Nanobody variants against Photobacterium 5-carboxymethyl-2-hydroxymuconate isomerase

The site on this Photobacterium isomerase is mostly helical and chemically mixed, with acidic, basic and neutral polar side chains lying among leucine, proline and alanines. A binder has to cover the nonpolar patches without burying a charge or polar group that lacks a partner. All structures and effects described here come from a prediction model and may not reflect real binding.

Target sequence: MPHLKLEFADPVAERVNVAALLEDLHQSLLTCGVFEPASVKSRAYPCHQWQVGEGGDAHNFIHLELALLSGRDNDCKRGLAERLMPLLEQHAASIDSLTIEIRDMESETYLKSKR

Starting nanobody: QVKLQESGGGLVQPGGSLRLSCASSVPVSSLVAMGWYRQAPGKQRELVAGIFKKNRTNYADSVKGRFTISRDDAKNTVFLQMNSLTTEDTAVYYCNALDDYPGKIDKYWGQGTQVTVSS

Modelled complex:
């Protein structure tokens, strides 16, 4: 049940087609063979206030979080990050900070409507 | 294994135009991304233009409005139309591609083609 979240400093959208980036990342997850395609959900959030290291708000960032149900080992999770990073870099080479984190969701508290 | 071959580089005067081509050994429609990078002497390799699914594109600020990336799926080729060239555009231009397989994404590079803008 993967949830992909992009967080980005507001000015990023002037240099990066965030909709295209999100679509390509989403498609990579649909075809990677790790998830049921129908379970993949992706979204992007602009950040109206941001600070990046010593550059403050003169620098920009994109942070990708992929949340998935627990049970995969770190090699699998690192492999997912390594899969997504080239797409992020190709789309957003001009952005000062690009980061990815793969996070576990607690399976005992995760519910999905069965309708 | 994807093989990429660039062509179309050369010497051109400022204000001139060149069209670079990148031939792919596999269908370009099967690749998740292709692009052009350049590297001037003593500089880092930098993105010039990218082309993605649904012919979505991006450009470095320094070339936006002057350069156009496109592709021809029937010819398995990606192009870079370069107009209004300046001496700052002098570099080796490299085609790249991303191929997305179950298990990983592979990155591929061509050997490069020299573009020299000189009066």
């Amino acid at each position: 049940m993967p949830h992909l979240k992009l967080e980005f400093a507001d000015p990023v959208a002037e240099r990066v087609n965030v909709a295209a980036l999100l679509e390509d990342l989403h498609q990579s997850l649909l075809t990677c063979g790790v998830f049921e395609p129908a379970s993949v959900k992706s979204r992007a959030y602009p950040c109206h206030q941001w600070q990046v290291g010593e550059g403050g708000d003169a620098h920009n960032f994109i942070h990708l979080e992929l949340a998935l149900l627990s049970g995969r080992d770190n090699d699998c999770k690192r492999g997912l990050a390594e899969r997504l990073m080239p797409l992020l870099e190709q789309h957003a080479a001009s952005i000062d900070s690009l980061t990815i984190e793969i996070r576990d969701m607690e399976s005992e508290t995760y519910l999905k409507s069965k309708r | 294994q994807v093989k990429l071959q660039e062509s179309g580089g050369g010497l051109v005067q400022p204000g001139g135009s060149l069209r670079l081509s990148c031939a792919s050994s596999v269908p370009v429609s099967s690749l998740v991304a292709m692009g052009w990078y350049r590297q001037a002497p003593g500089k880092q390799r930098e993105l010039v233009a990218g082309i993605f699914k649904k012919n979505r594109t991006n450009y470095a600020d320094s070339v936006k409005g002057r350069f156009t990336i496109s592709r021809d799926d029937a010819k398995n080729t990606v192009f870079l139309q370069m107009n209004s060239l300046t001496t700052e555009d002098t570099a080796v231009y490299y085609c790249n591609a991303l191929d997305d397989y179950p298990g990983k994404i592979d990155k591929y590079w061509g050997q490069g083609t020299q573009v020299t803008v000189s009066s």

Numbering is sequential along each chain, not by an antibody scheme. Mutations are always in the binder, and each variant is built on the baseline, the best design so far.

Variant 1. Val32Asp changes a CDR1 residue that grazes target Asp24 and Leu87. Per the model, binding falls sharply, and the baseline stays. No reliable pose emerges. A carboxylate probably sits badly between another acid and a leucine.

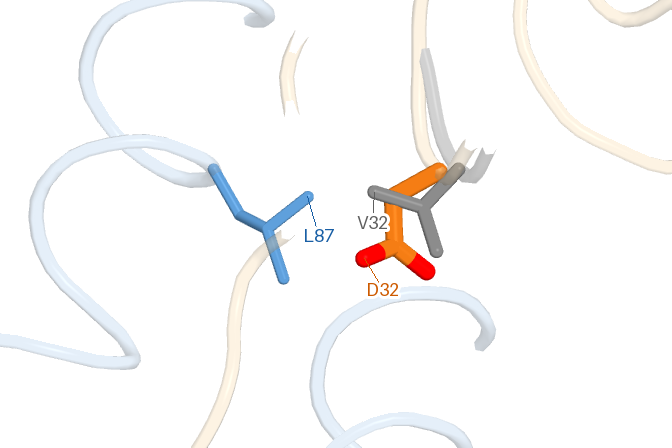
Val32Asp laid onto the earlier pose near Leu87, with the old side chain gray, the new one orange and the target blue. Here and below, any dashes link polar atoms that lie close in one sampled model; the text goes by what most predictions agree on, which may be fewer bonds.

Variant 2. Phe52Trp enlarges a CDR2 ring that rests on target Gln90 and His91, while Gly103Asn adds a side chain in CDR3, where glycine skims target Cys32 and Arg83. The predicted verdict is much weaker binding, so both are dropped. The model cannot place the binder with confidence. Either mutation could cause crowding.

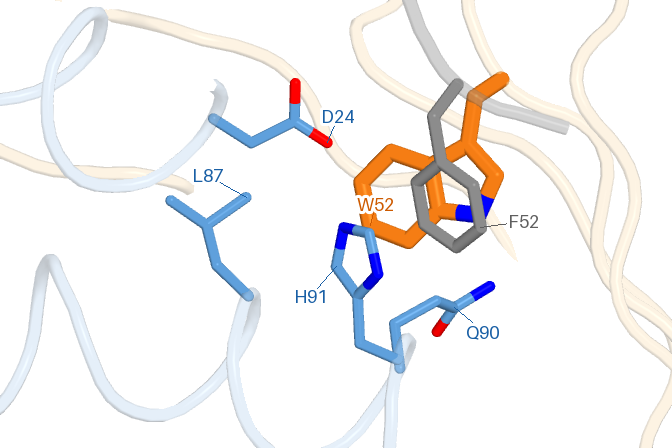
Phe52Trp with target Asp24, Leu87, Gln90 and His91.

Variant 3. Tyr101Ser removes a ring from CDR3, at a residue whose backbone hydrogen-bonds to target Arg83. The predicted call is enhanced binding, and this becomes the baseline. Serine keeps the backbone bond, and binder Lys107 gains a salt bridge to target Glu89. The ring appears dispensable, and losing it may let the loop settle differently.

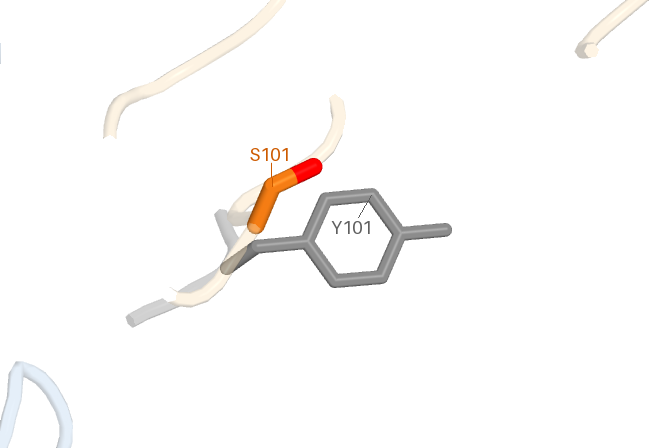
Tyr101Ser, with no target residue near enough to be drawn.

Variant 4. Arg56Ser shortens a CDR2 residue that lies against target Ala20 and pairs with Glu23. Ile105Glu puts an acid in CDR3, where isoleucine contacts target Arg83, Pro86 and Leu87. According to the prediction, this variant binds far worse than the baseline and is set aside. Its pose is uncertain. Losing a salt bridge and charging a nonpolar contact are both plausible causes.

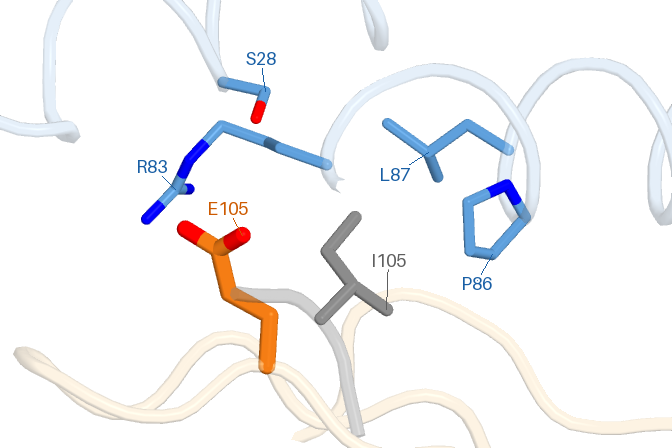
Ile105Glu laid onto the earlier pose, with target Ser28, Arg83, Pro86 and Leu87.

Variant 5. Arg56Lys keeps the positive charge facing target Glu23 and Ala20, and Asn96Asp charges a CDR3 residue that hydrogen-bonds to target Gln90. The mutant should bind much less avidly, leaving the baseline unchanged. No dependable complex is found. Lysine lacks arginine's broad, flat head, and aspartate lacks asparagine's hydrogen-bond donor, so either similar-looking swap could matter.

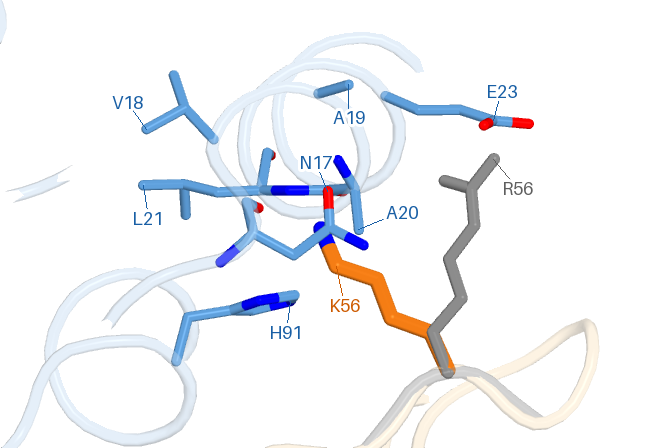
Arg56Lys laid onto the earlier pose, near target Ala19, Ala20, Glu23 and His91.

Variant 6. Val32Pro stiffens CDR1 at its light contact with target Asp24 and Leu87. Asp100Glu lengthens a CDR3 acid that is salt-bridged to target Arg83. Modelled binding moves upward, and both mutations join the baseline. Glu100 keeps the bridge, packs against target Ser28 and Arg83, and hydrogen-bonds to Ser28 and Thr31. Pro32 remains peripheral, but the backbone of binder Met34 now bonds to target Gln90. Longer reach and a steadier loop may both contribute.

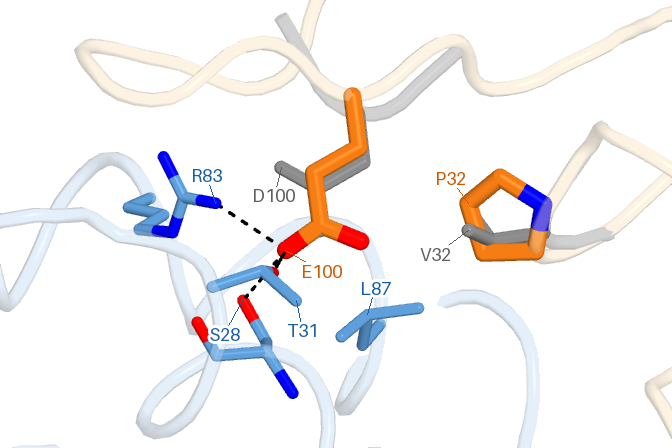
Asp100Glu and Val32Pro with target Ser28, Thr31, Arg83 and Leu87.

Variant 7. Pro32Val restores valine beside target Asp24 and Leu87, and Ser101Arg adds a long cation where the backbone bonds to target Arg83. The computed verdict is worsened binding, so Pro32 and Ser101 stay. Both positions keep their contacts, but the bond from binder Met34 to target Gln90 disappears. That fits proline shaping CDR1, although a new positive charge near Arg83 could also be costly.

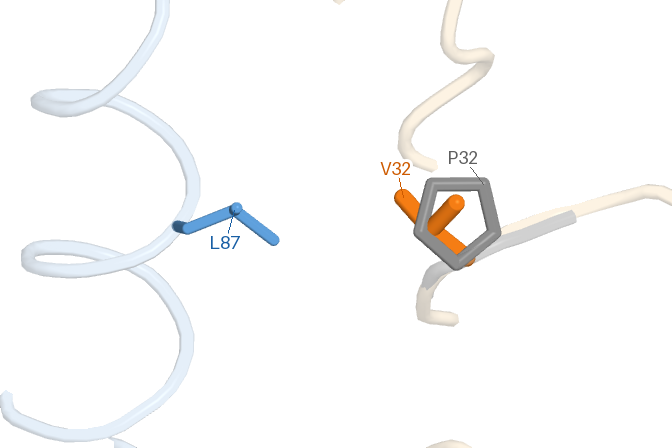
Pro32Val with target Leu87.

Variant 8. Asn96Arg enlarges a hydrogen-bond partner of target Gln90, and Gly103Asp adds an acid at a glancing contact with target Arg83. The prediction calls for greatly reduced binding, and neither is kept. Arg96 still bonds to Gln90, while Asp103 gains no salt bridge. Binder Ala33 and Tyr37 lose their contacts with Gln90, and binder Lys54 stops packing against target Glu23. The bulky arginine may disturb the groups around Gln90, though the aspartate cannot be excluded.

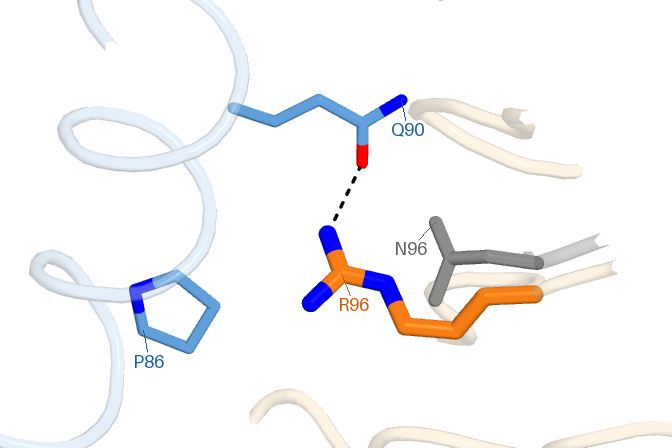
Asn96Arg with target Pro86 and Gln90.

Variant 9. Lys54Arg alters a CDR2 residue that packs and pairs with target Glu23. Leu98Thr shrinks a CDR3 residue lying across target Pro86, Leu87 and Gln90. The variant is predicted to bind far worse, and the baseline stands. The model settles on no convincing pose. Shorter, more polar threonine probably covers the patch poorly, but the arginine's share is unknown.

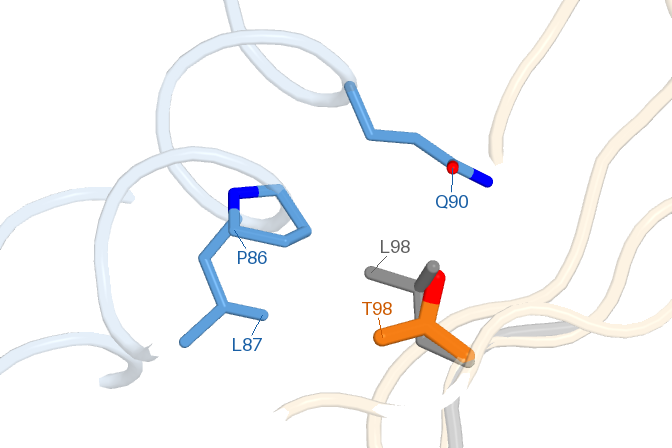
Leu98Thr laid onto the earlier pose, with target Pro86, Leu87 and Gln90.

Variant 10. Phe52Met replaces the ring on target Gln90 and His91 with a flexible chain, and Arg56Lys is tried again opposite target Ala20 and Glu23. This mutant is expected to bind much less tightly and is discarded. Its placement is unreliable. Methionine may be a poor substitute for a flat face, yet Arg56Lys also appears in variant 5 and could explain both results.

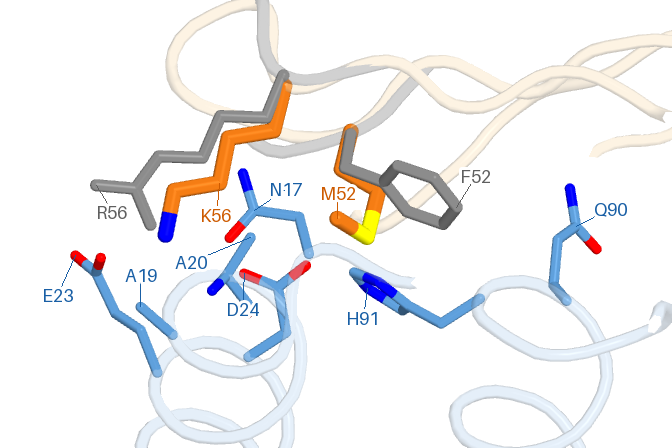
Phe52Met and Arg56Lys laid onto the earlier pose, near target Ala20, Glu23, Gln90 and His91.

Variant 11. Phe52Trp now comes alone, at the contact with target Gln90 and His91. In the model, binding drops steeply, so phenylalanine stays. Again there is no trustworthy pose. This mutation is enough by itself to do the damage, which suggests that the space suits a phenyl ring but not the larger indole.

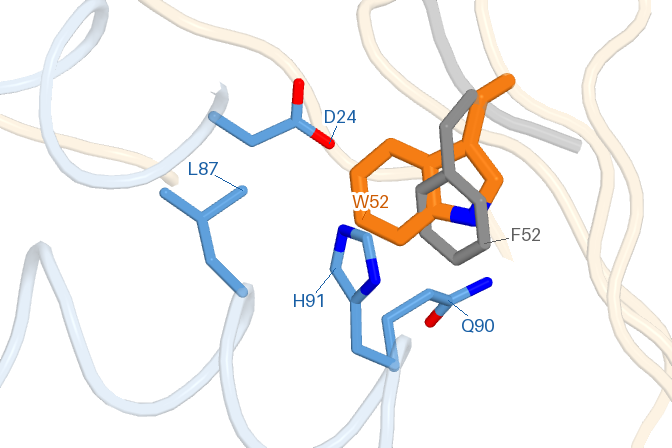
Phe52Trp with target Asp24, Leu87, Gln90 and His91.

Variant 12. Pro32His puts an imidazole where proline brushes target Asp24 and Leu87. The predicted verdict is far weaker binding, and proline remains. His32 packs against Leu87, and binder Arg56 and Lys64 gain bonds to the backbone of target Ala19 and Glu14, respectively. However, binder Ala33, Met34 and Asn58 all lose contacts with target Gln90. The larger residue seems to shift the binder, and the new contacts apparently do not compensate.

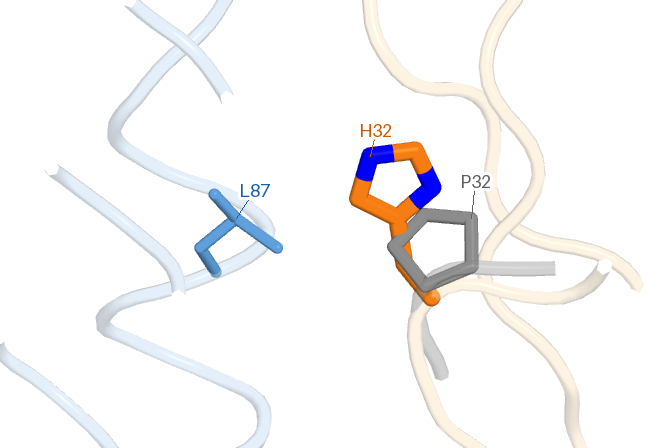
Pro32His with target Leu87.

Variant 13. Phe52Gln trades the ring on target Gln90 and His91 for an amide, and Gly103Gln adds another amide at the fringe of target Arg83. The computed call is heavily reduced binding, and the baseline holds. No pose is credible. Lost aromatic packing is a likely cause, though the CDR3 loop may also need glycine's flexibility.

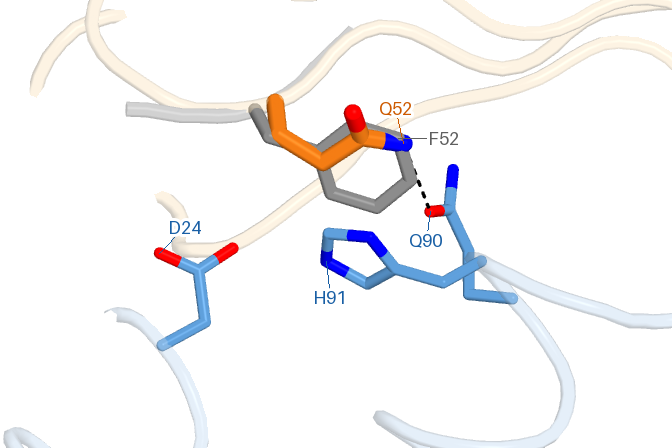
Phe52Gln with target Asp24, Gln90 and His91.

Variant 14. Arg56Val removes the charge that meets target Glu23 beside Ala20. Ile105Gln makes the contact with target Arg83, Pro86 and Leu87 polar. According to the model, this variant binds far worse, so it is not carried forward. The binder's position is unresolved. As in variant 4, a salt bridge and a hydrophobic side chain go together, and their costs cannot be separated.

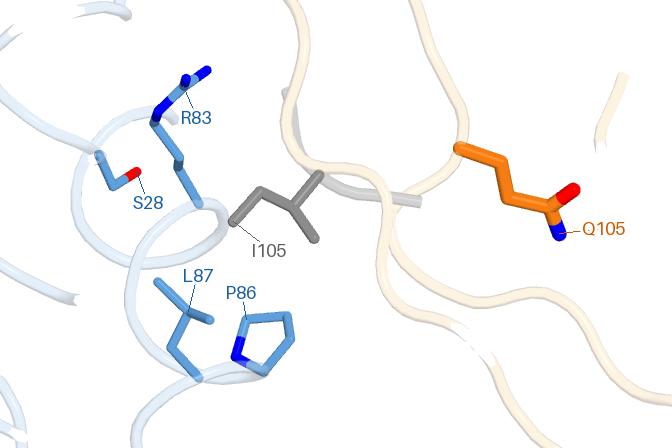
Ile105Gln laid onto the earlier pose, with target Ser28, Arg83, Pro86 and Leu87.

Variant 15. Leu98Gly removes the side chain covering target Pro86, Leu87 and Gln90. Ser101Val adds branching where the backbone bonds to target Arg83. The mutant should bind much more weakly, and both mutations are dropped. The model offers no firm pose. Glycine probably leaves a gap and loosens CDR3, while valine's effect is unknown.

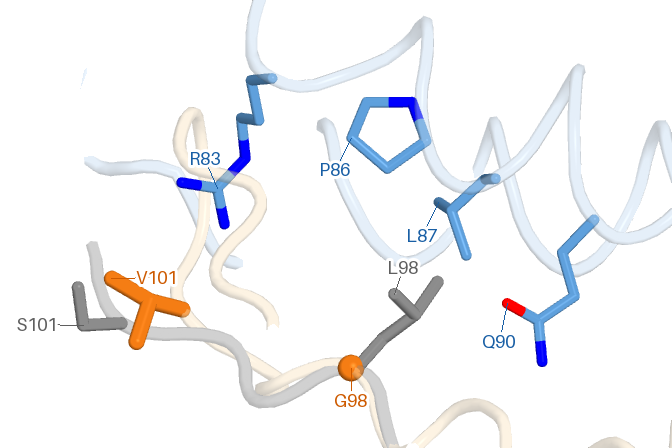
Leu98Gly and Ser101Val laid onto the earlier pose, with target Arg83, Pro86, Leu87 and Gln90.

Variant 16. Lys53Arg changes a CDR2 residue that only just reaches target Asp24, and Ile105Leu reshapes the side chain on target Arg83, Pro86 and Leu87. Predicted binding rises, and this becomes the baseline. Arg53 forms a salt bridge with Asp24 and packs against it and target Gln27, while Leu105 keeps isoleucine's partners. Binder Gly103 and Lys104 gain backbone bonds to target Cys32 and Arg83, respectively. Binder Pro102 loses its bond to Arg83, and Ala33 its packing on target Gln90. The new ion pair and a resettled CDR3 could each explain the gain.

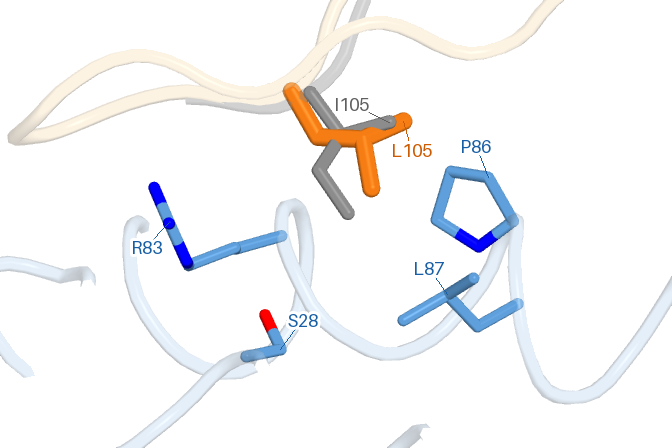
Ile105Leu with target Ser28, Arg83, Pro86 and Leu87.

Variant 16 is the best design overall, carrying Val32Pro, Lys53Arg, Asp100Glu, Tyr101Ser and Ile105Leu. Its interface is modelled with confidence, and it is predicted to bind far better than the starting nanobody.

Final nanobody: QVKLQESGGGLVQPGGSLRLSCASSVPVSSLPAMGWYRQAPGKQRELVAGIFRKNRTNYADSVKGRFTISRDDAKNTVFLQMNSLTTEDTAVYYCNALDESPGKLDKYWGQGTQVTVSS

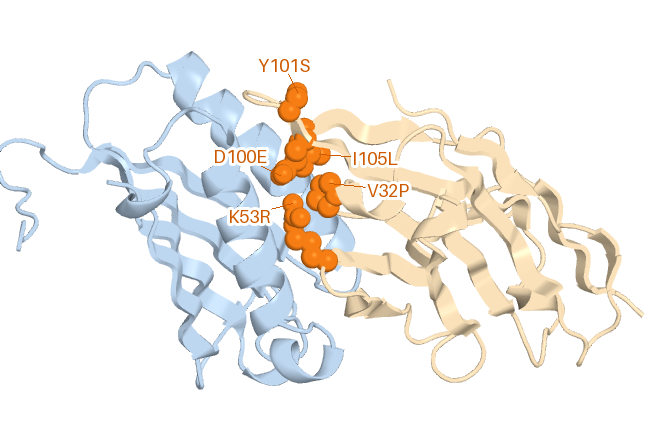
The final complex, with the target pale blue, the binder pale orange and the side chains that differ from the start as orange spheres.

The predictions favor a binder that surrounds target Gln90. Binder Tyr37, Asn96 and the Met34 backbone hydrogen-bond to it, Asn58 bonds to the backbone there and at His91, and Phe52 packs against both residues. Beside this cluster, aliphatic side chains at binder positions 98 and 105, both leucine in the final design, cover target Pro86 and Leu87.

Complementary charges are favored around that core. Binder Arg53 meets target Asp24, Lys54 and Arg56 meet Glu23, and Asp61 meets Arg15. Binder Glu100 pairs with target Arg83 while reaching Ser28 and Thr31. The preferred loops have proline at 32, a small serine at 101 and glycine at 103.

The clearest things to avoid, each predicted from a single mutation, are aspartate or histidine at binder position 32 and tryptophan at 52. Paired mutations also argue, less directly, against losing the ring at 52, replacing Arg56, charging position 96, adding a side chain at 103, or making 98 or 105 small or polar.